The target is ribosomal processing cysteine protease Prp from an Acholeplasmataceae bacterium.

Target sequence: MIKVNVDLNKNFKVKTLKLSGHSGYDVIGKDIVCSAVSTAMYVSVGLLEKAGCNFDFKEHPNSVKMQLSINKSDQLTDLVLDNLVETLEGIEIQYPDNLKIVKIGG

Starting minibinder sequence: SSSRSSRILKIFAKNGGSEEDAKEVFTEILVEAGMSEEEASRVAQELLDEYGPKFLRWMRLLARSQ

Co-folded model of the target and the binder:
């Protein structure tokens, strides 16, 4: 199961998103859950970077962890991160045994 | 919304989640965010050129049995 922990700021916008674990849906090269999650993450990181947003992205491949942190929340970071969480929630609905999202804070 | 996630999953289901599918998915997400198809396709290719190796690595890492 891939676990996504979303830490929300007081406006209920993403402050930190942590992703870890393994899908368990299919073998390497056929796991569409892994493909969809990886794509959603890198589109979001790419958009934040091209827009010059104030964020940090850390990858820990040995422990299979990613962390996306918004250092300064603004309208653009909120839009990108809301879209990311909505996309991940849609995947969770279709593959609830393979992706789990928990939101904390607010 | 949920229809976006269904389209993403359907695209990857065609070819098992290949890098070629990734450009189509990136384009779909960018169009839904308000880009024209032409601009979205161009930006999608730029993202794939920049992040392609990392994207492929993470597809494998998330699919590993552990």
């Amino acid at each position: 199961m891939i676990k996504v922990n979303v830490d929300l700021n007081k406006n209920f916008k993403v402050k930190t998103l942590k992703l870890s674990g393994h899908s368990g849906y299919d073998v390497i090269g056929k796991d569409i859950v892994c493909s969809a999650v990886s794509t959603a993450m890198y589109v979001s990181v790419g958009l934040l970077e091209k827009a010059g947003c104030n964020f940090d992205f850390k990858e820990h491949p040995n422990s299979v962890k990613m962390q996306l942190s918004i250092n300064k929340s603004d309208q653009l970071t909120d839009l990108v991160l809301d879209n990311l969480v909505e996309t991940l929630e849609g995947i969770e609905i279709q593959y609830p045994d393979n992706l789990k999202i928990v939101k904390i804070g607010g | 919304s949920s229809s976006r996630s269904s389209r993403i999953l359907k695209i990857f289901a065609k070819n098992g989640g290949s890098e070629e599918d990734a450009k189509e998915v990136f384009t779909e997400i960018l169009v839904e965010a308000g880009m024209s198809e032409e601009e979205a396709s161009r930006v999608a290719q730029e993202l794939l050129d920049e992040y392609g190796p990392k994207f492929l690595r993470w597809m494998r890492l998330l699919a590993r049995s552990q």

All structures and outcomes described here are computational predictions, not experimental measurements.

With L62M, the binder is predicted to bind the target about as readily as the starting design. Binder Leu62, in helix 3, lies against target Ile2, Cys34 and Val37 and forms a main-chain hydrogen bond with Ser23. Methionine preserves these contacts and also reaches target Ser38, so the site appears to accept either aliphatic side chain. The starting design remains the running best.

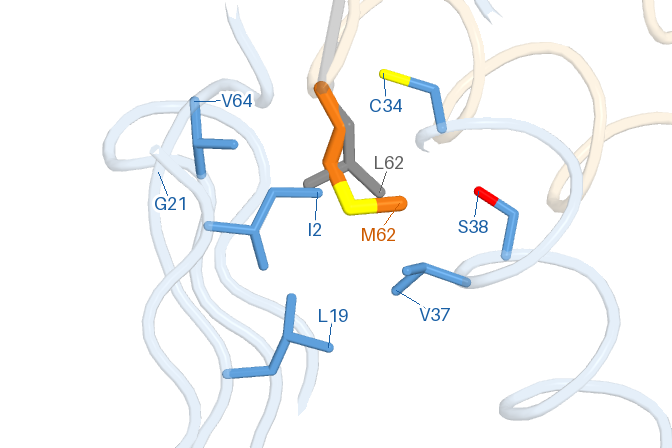
L62M near target Ile2, Cys34, Val37 and Ser38, with the old side chain in gray, the new one in orange and target residues in blue. Each close-up shows one of several predicted models, with close polar atoms joined by dashes; some don't hold up in repeat predictions, and the text doesn't count them.

If A13Y is made, the binder is expected to bind the target worse. Binder Ala13, in helix 1, only grazes target Ile32. The mutant cannot be placed reliably on the target, so the cause is uncertain, although a large ring may not fit here. Alanine is retained.

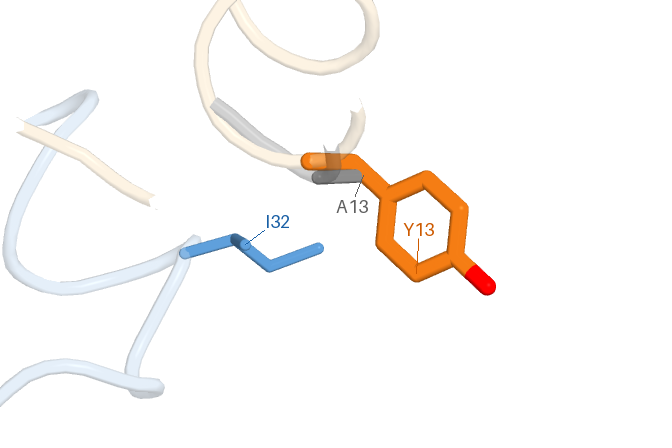
A13Y beside target Ile32.

Following F12V, the binder is predicted to bind less tightly than the running best. Binder Phe12, in helix 1, covers Ile32, Ser35, Ala36 and Thr39 along a target helix. The mutant has no dependable bound model, but a short, branched valine probably cannot span the same surface. Phenylalanine stays.

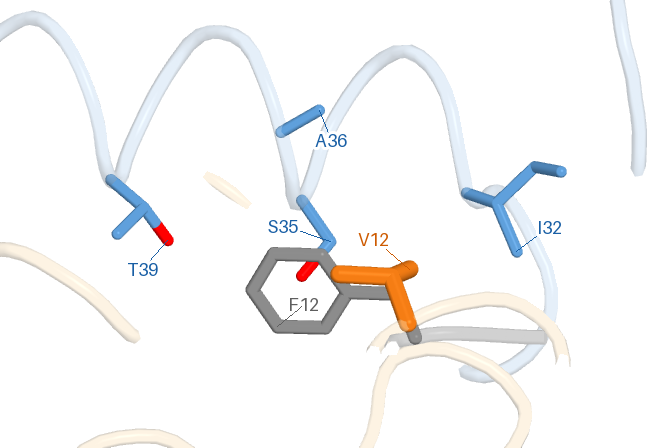
F12V with target Ile32, Ser35, Ala36 and Thr39.

Assuming the binder acquires W58Y, the complex is predicted to be less stable. Binder Trp58, in helix 3, hydrogen-bonds to target Tyr42 and Glu59 and nestles among these residues and His60, Pro61, Val64, Lys65 and Met66. The mutant's placement is uncertain; its smaller ring presumably fills this site less completely than the indole. The substitution is discarded.

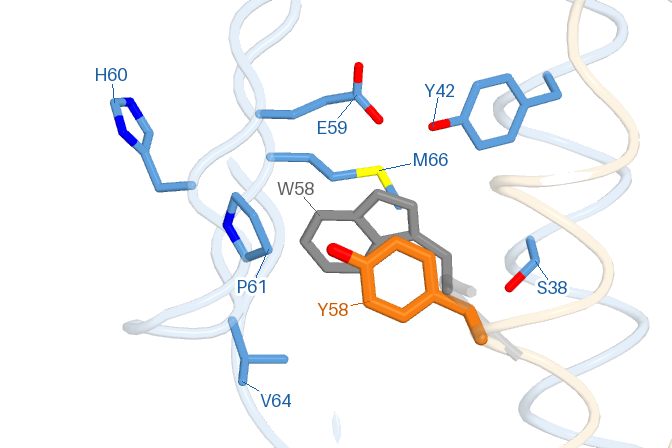
W58Y, laid onto the earlier design's pose, with target Tyr42, Glu59, Pro61 and Met66.

With W58F, the binder is predicted to bind far less readily, and again no reliable complex emerges. Phenylalanine lacks both the size of binder Trp58 and any side-chain hydrogen-bond donor. Tyrosine's milder penalty suggests that a polar group on the ring matters alongside bulk. Tryptophan is kept.

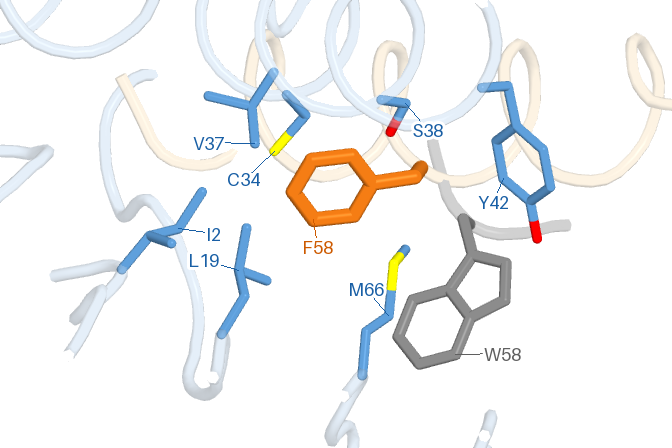
W58F, laid onto the earlier design's pose, with target Val37, Ser38, Tyr42 and Met66.

If R57E is made, the binder is expected to bind about equally well. Binder Arg57, in helix 3, rests on target Pro61, whereas glutamate hardly reaches it; nearby, binder Phe55 gains a backbone hydrogen bond to target Ser38. Tolerance of a charge reversal suggests that this side chain contributes little. The running best is unchanged.

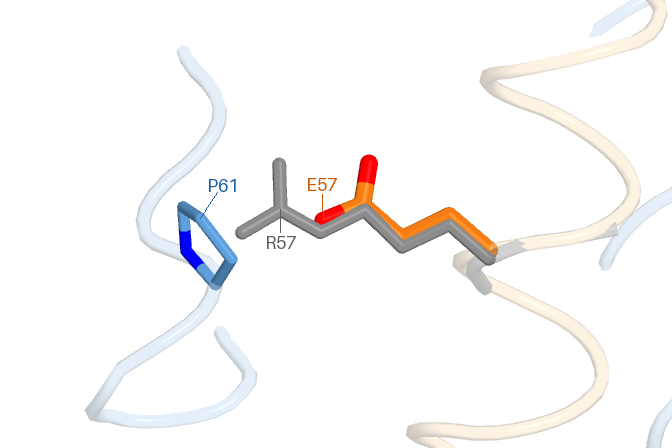
R57E beside target Pro61.

Following L30R, the binder is predicted to bind less tightly. Binder Leu30, in helix 2, makes a nonpolar contact with target Leu47. The arginine's contacts cannot be assigned with confidence, but a charged group is probably a poor partner for that leucine. The mutant is set aside.

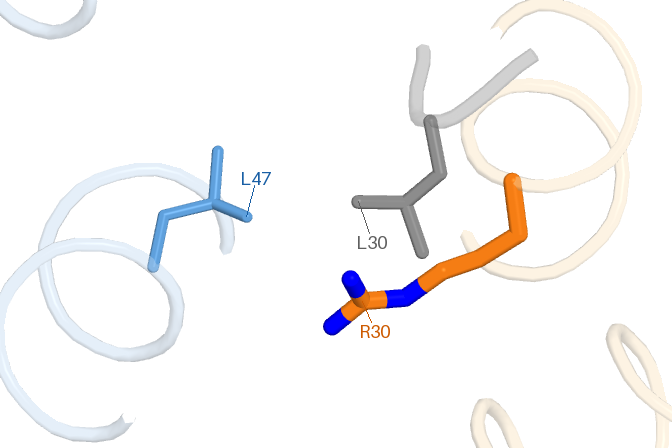
L30R beside target Leu47.

Assuming the binder acquires A63W, the modelled complex is far less stable. Binder Ala63, at the end of helix 3, tucks its methyl group against target Ile28, Asp31 and Cys34. No trustworthy arrangement is found for the mutant, consistent with an indole being too bulky for so close an approach. Alanine remains.

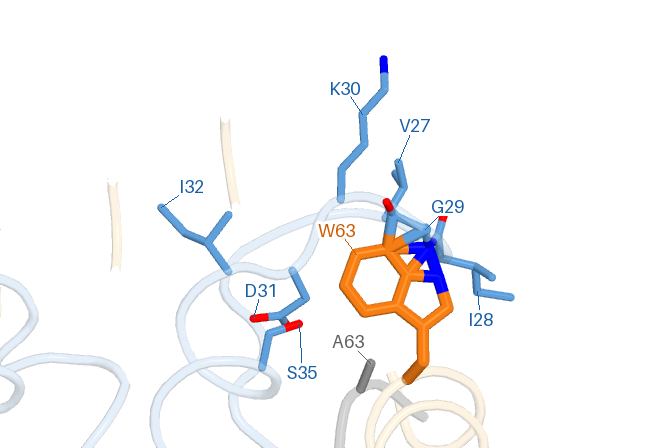
A63W with target Ile28, Asp31, Ile32 and Ser35.

With R4L, the binder is predicted to bind far more readily. Binder Arg4, in helix 1, hydrogen-bonds to target Asn83 and Thr87 and forms a salt bridge with Glu86, whereas leucine only brushes Asn83 and Thr87. Binder Ile29 gains contact with target Thr39, and binder Ser5 loses its hydrogen bond to the target Thr87 backbone. These changes do not readily explain the gain, although exposed polar bonds often contribute little because water competes for them. This mutant becomes the running best.

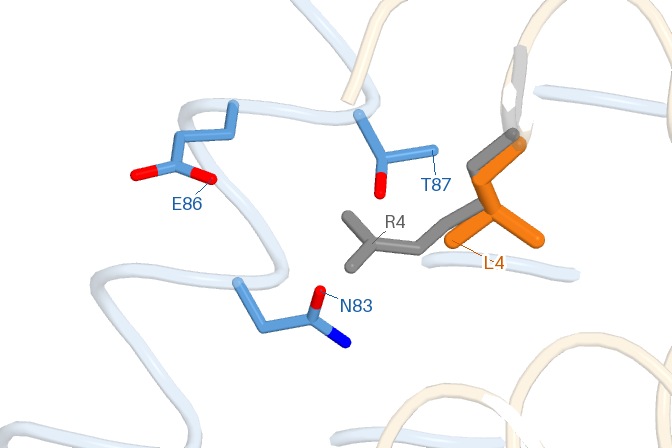
R4L with target Asn83, Glu86 and Thr87.

If S5K is made, the binder is expected to bind far worse. Binder Ser5, in helix 1, sits against target Gly90, where the absence of a side chain lets the helices approach closely. The mutant has no well-defined bound position, and lysine may simply be too long for the gap. Serine is retained.

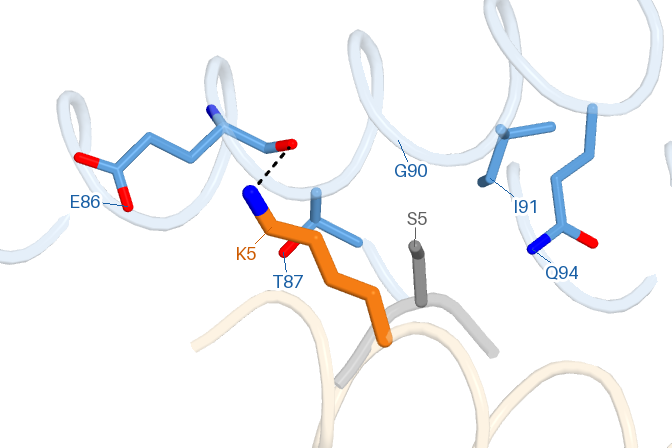
S5K with target Thr87, Gly90, Ile91 and Gln94.

Following L61W, the binder is predicted to bind far less tightly. Binder Leu61, in helix 3, touches target Pro61 while its backbone hydrogen-bonds to target His22. Tryptophan might crowd the proline's loop and displace that bond, but the mutant's model is too uncertain to show this. Leucine stays.

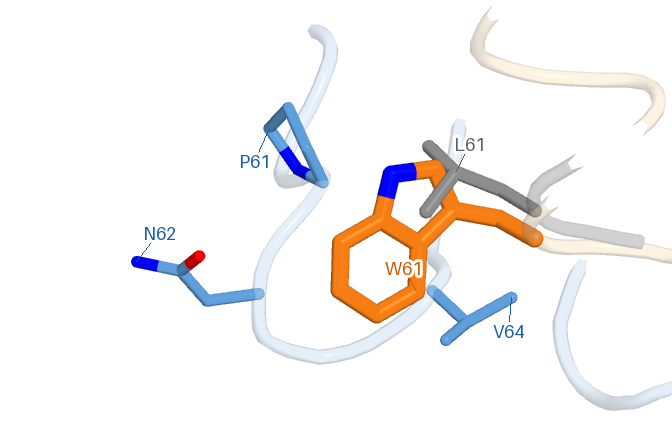
L61W with target Pro61, Asn62 and Val64.

Assuming the binder acquires F55A, the complex is predicted to be more stable. Binder Phe55, in helix 3, lies on target Ser38 and Thr39; alanine instead contacts target Tyr42 and makes a backbone hydrogen bond to Ser38. Binder Tyr51 also reaches target Val45. In exchange, binder Gly17 loses its backbone hydrogen bond to target Ser35, and binder Val25 and Ile29 leave target Thr39. Removing the ring may let helix 3 settle more favorably. F55A is carried forward with R4L.

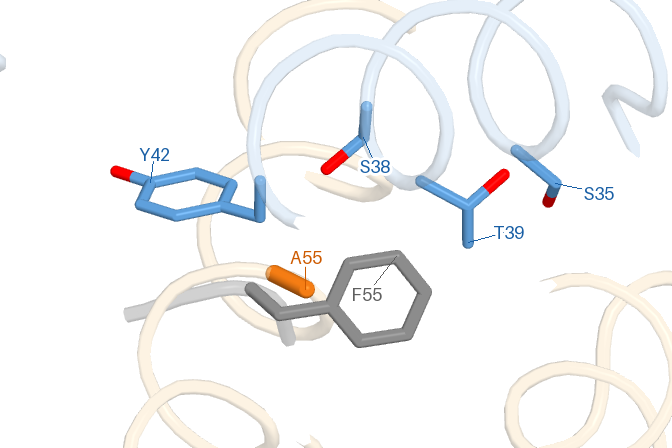
F55A with target Ser35, Ser38, Thr39 and Tyr42.

With L9P, the binder is predicted to bind far less readily. In the running best, binder Leu9 in helix 1 contacts target Ile32, Ile91, Gln94 and Tyr95, of which proline keeps only Tyr95. Binder Tyr51 also loses target Val45, although binder Leu62 gains target Val37. Proline probably both removes nonpolar packing and distorts the helix, and it is not adopted.

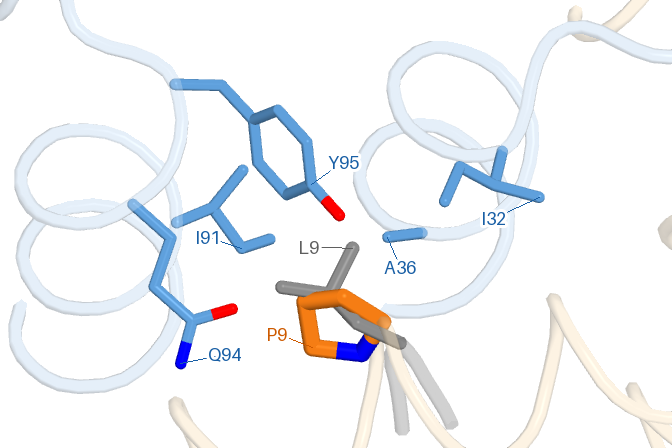
L9P with target Ile32, Ile91, Gln94 and Tyr95.

If L9E is made, the binder is expected to bind far worse, and its position on the target is unresolved. Glutamate is compatible with a helix, so this result suggests that the largely hydrophobic patch around target Ile32, Ile91 and Tyr95 needs a nonpolar partner. Binder Leu9 is kept.

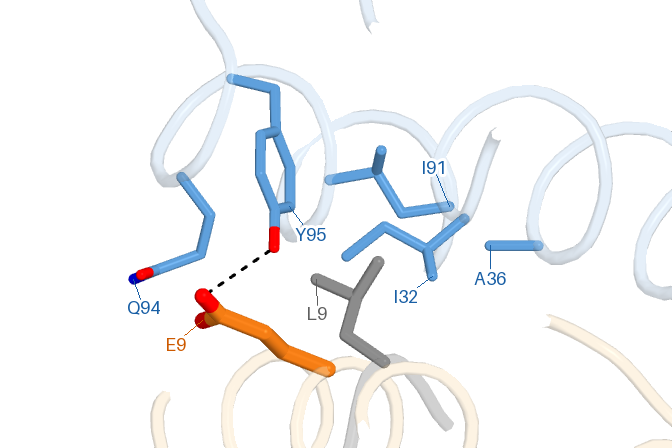
L9E with target Ile32, Ala36, Ile91 and Tyr95.

Following A33L, the binder is predicted to bind more tightly. Binder Ala33, in helix 2, scarcely reaches target Leu79 and Asn83, whereas leucine packs against both; elsewhere, binder Gln66 gains contact with target His22. The longer side chain plausibly fills space left open by alanine. A33L joins the running best.

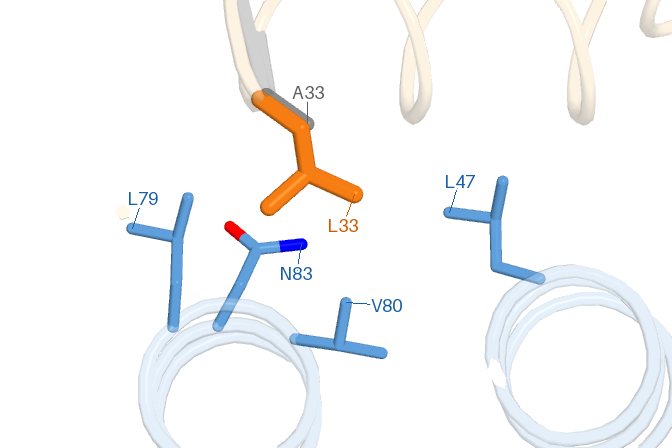
A33L with target Leu47, Leu79, Val80 and Asn83.

Assuming the binder acquires S5A, the modelled complex is about as stable as before. Alanine keeps the contact of binder Ser5 with target Gly90 and adds target Ile91. Taken with S5K, this suggests that small size matters more here than the hydroxyl. The substitution is not carried forward.

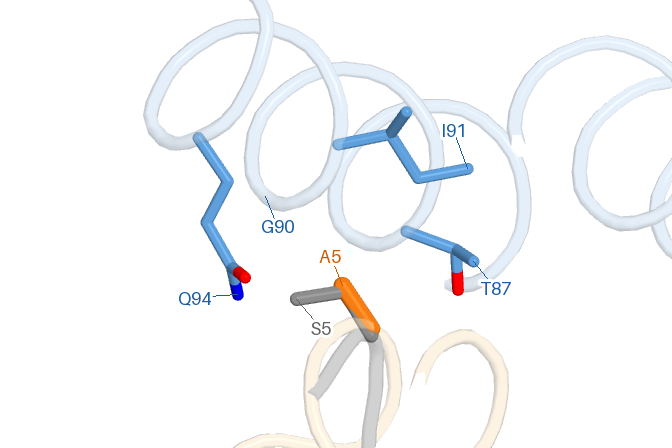
S5A with target Thr87, Gly90, Ile91 and Gln94.

With L33I, the binder is predicted to bind about as readily as before. Isoleucine retains target Leu79 and Asn83 and adds Leu47, while binder Ala13 and Ile29 pick up target Ile32 and Ala40, respectively. The added contacts bring no clear benefit, perhaps because either isomer fills the space adequately. Leucine remains.

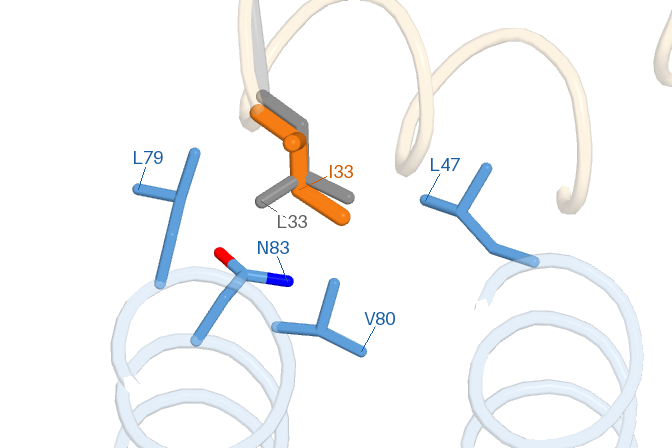
L33I with target Leu47, Leu79, Val80 and Asn83.

If L62M is made in the current background, the binder is expected to bind about equally well. Methionine again adds target Ser38 to the contacts of binder Leu62 and preserves the main-chain bond to target Ser23. The intervening substitutions do not appear to alter this site's tolerance, and leucine is retained.

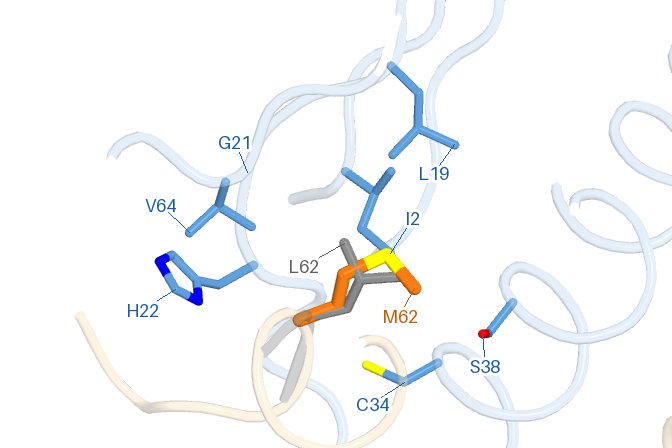
L62M with target Ile2, His22, Cys34 and Ser38.

Following K54I, the binder is predicted to bind about as tightly as the running best. Binder Lys54, in helix 3, lies against target Tyr42 and forms a salt bridge with Glu59. Isoleucine keeps only the Tyr42 contact, and binder Gln66 loses target His22. The salt bridge therefore seems dispensable, but the substitution offers no gain and is not kept.

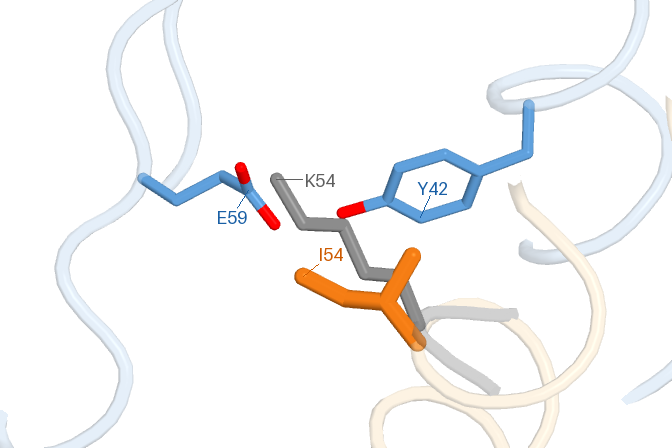
K54I with target Tyr42 and Glu59.

The best design overall is R4L+A33L+F55A, which has a confidently modelled interface and is predicted to bind far better than the starting design.

Final sequence: SSSLSSRILKIFAKNGGSEEDAKEVFTEILVELGMSEEEASRVAQELLDEYGPKALRWMRLLARSQ

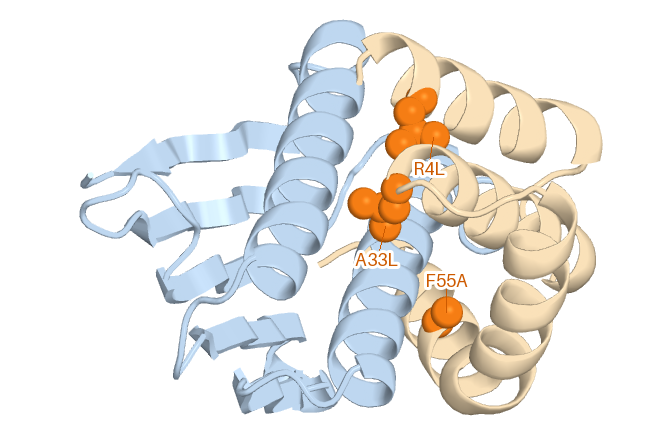
The whole final complex, with the target in pale blue, the binder in pale orange and the R4L+A33L+F55A side chains as orange spheres.

The predictions favor a binder that meets Prp with well-fitted, mostly nonpolar side chains on all three helices. Helix 1 relies on binder Leu9 and Phe12, both beside target Ile32. Helix 2 favors leucine at position 30 against target Leu47, and leucine or isoleucine at 33 against target Leu79 and Asn83. Helix 3 favors tryptophan at 58, hydrogen-bonded to target Tyr42 and Glu59, with leucine at 61 and leucine or methionine at 62, whose backbones engage target His22 and Ser23. Small residues suit binder positions 5, 13, 55 and 63, leucine is preferred to arginine at 4, and the positive charges at 54 and 57 each appear optional. The predictions disfavor smaller replacements for binder Phe12 or Trp58, large rings at 13, 61 or 63, lysine at 5, arginine at 30, and glutamate or proline at 9.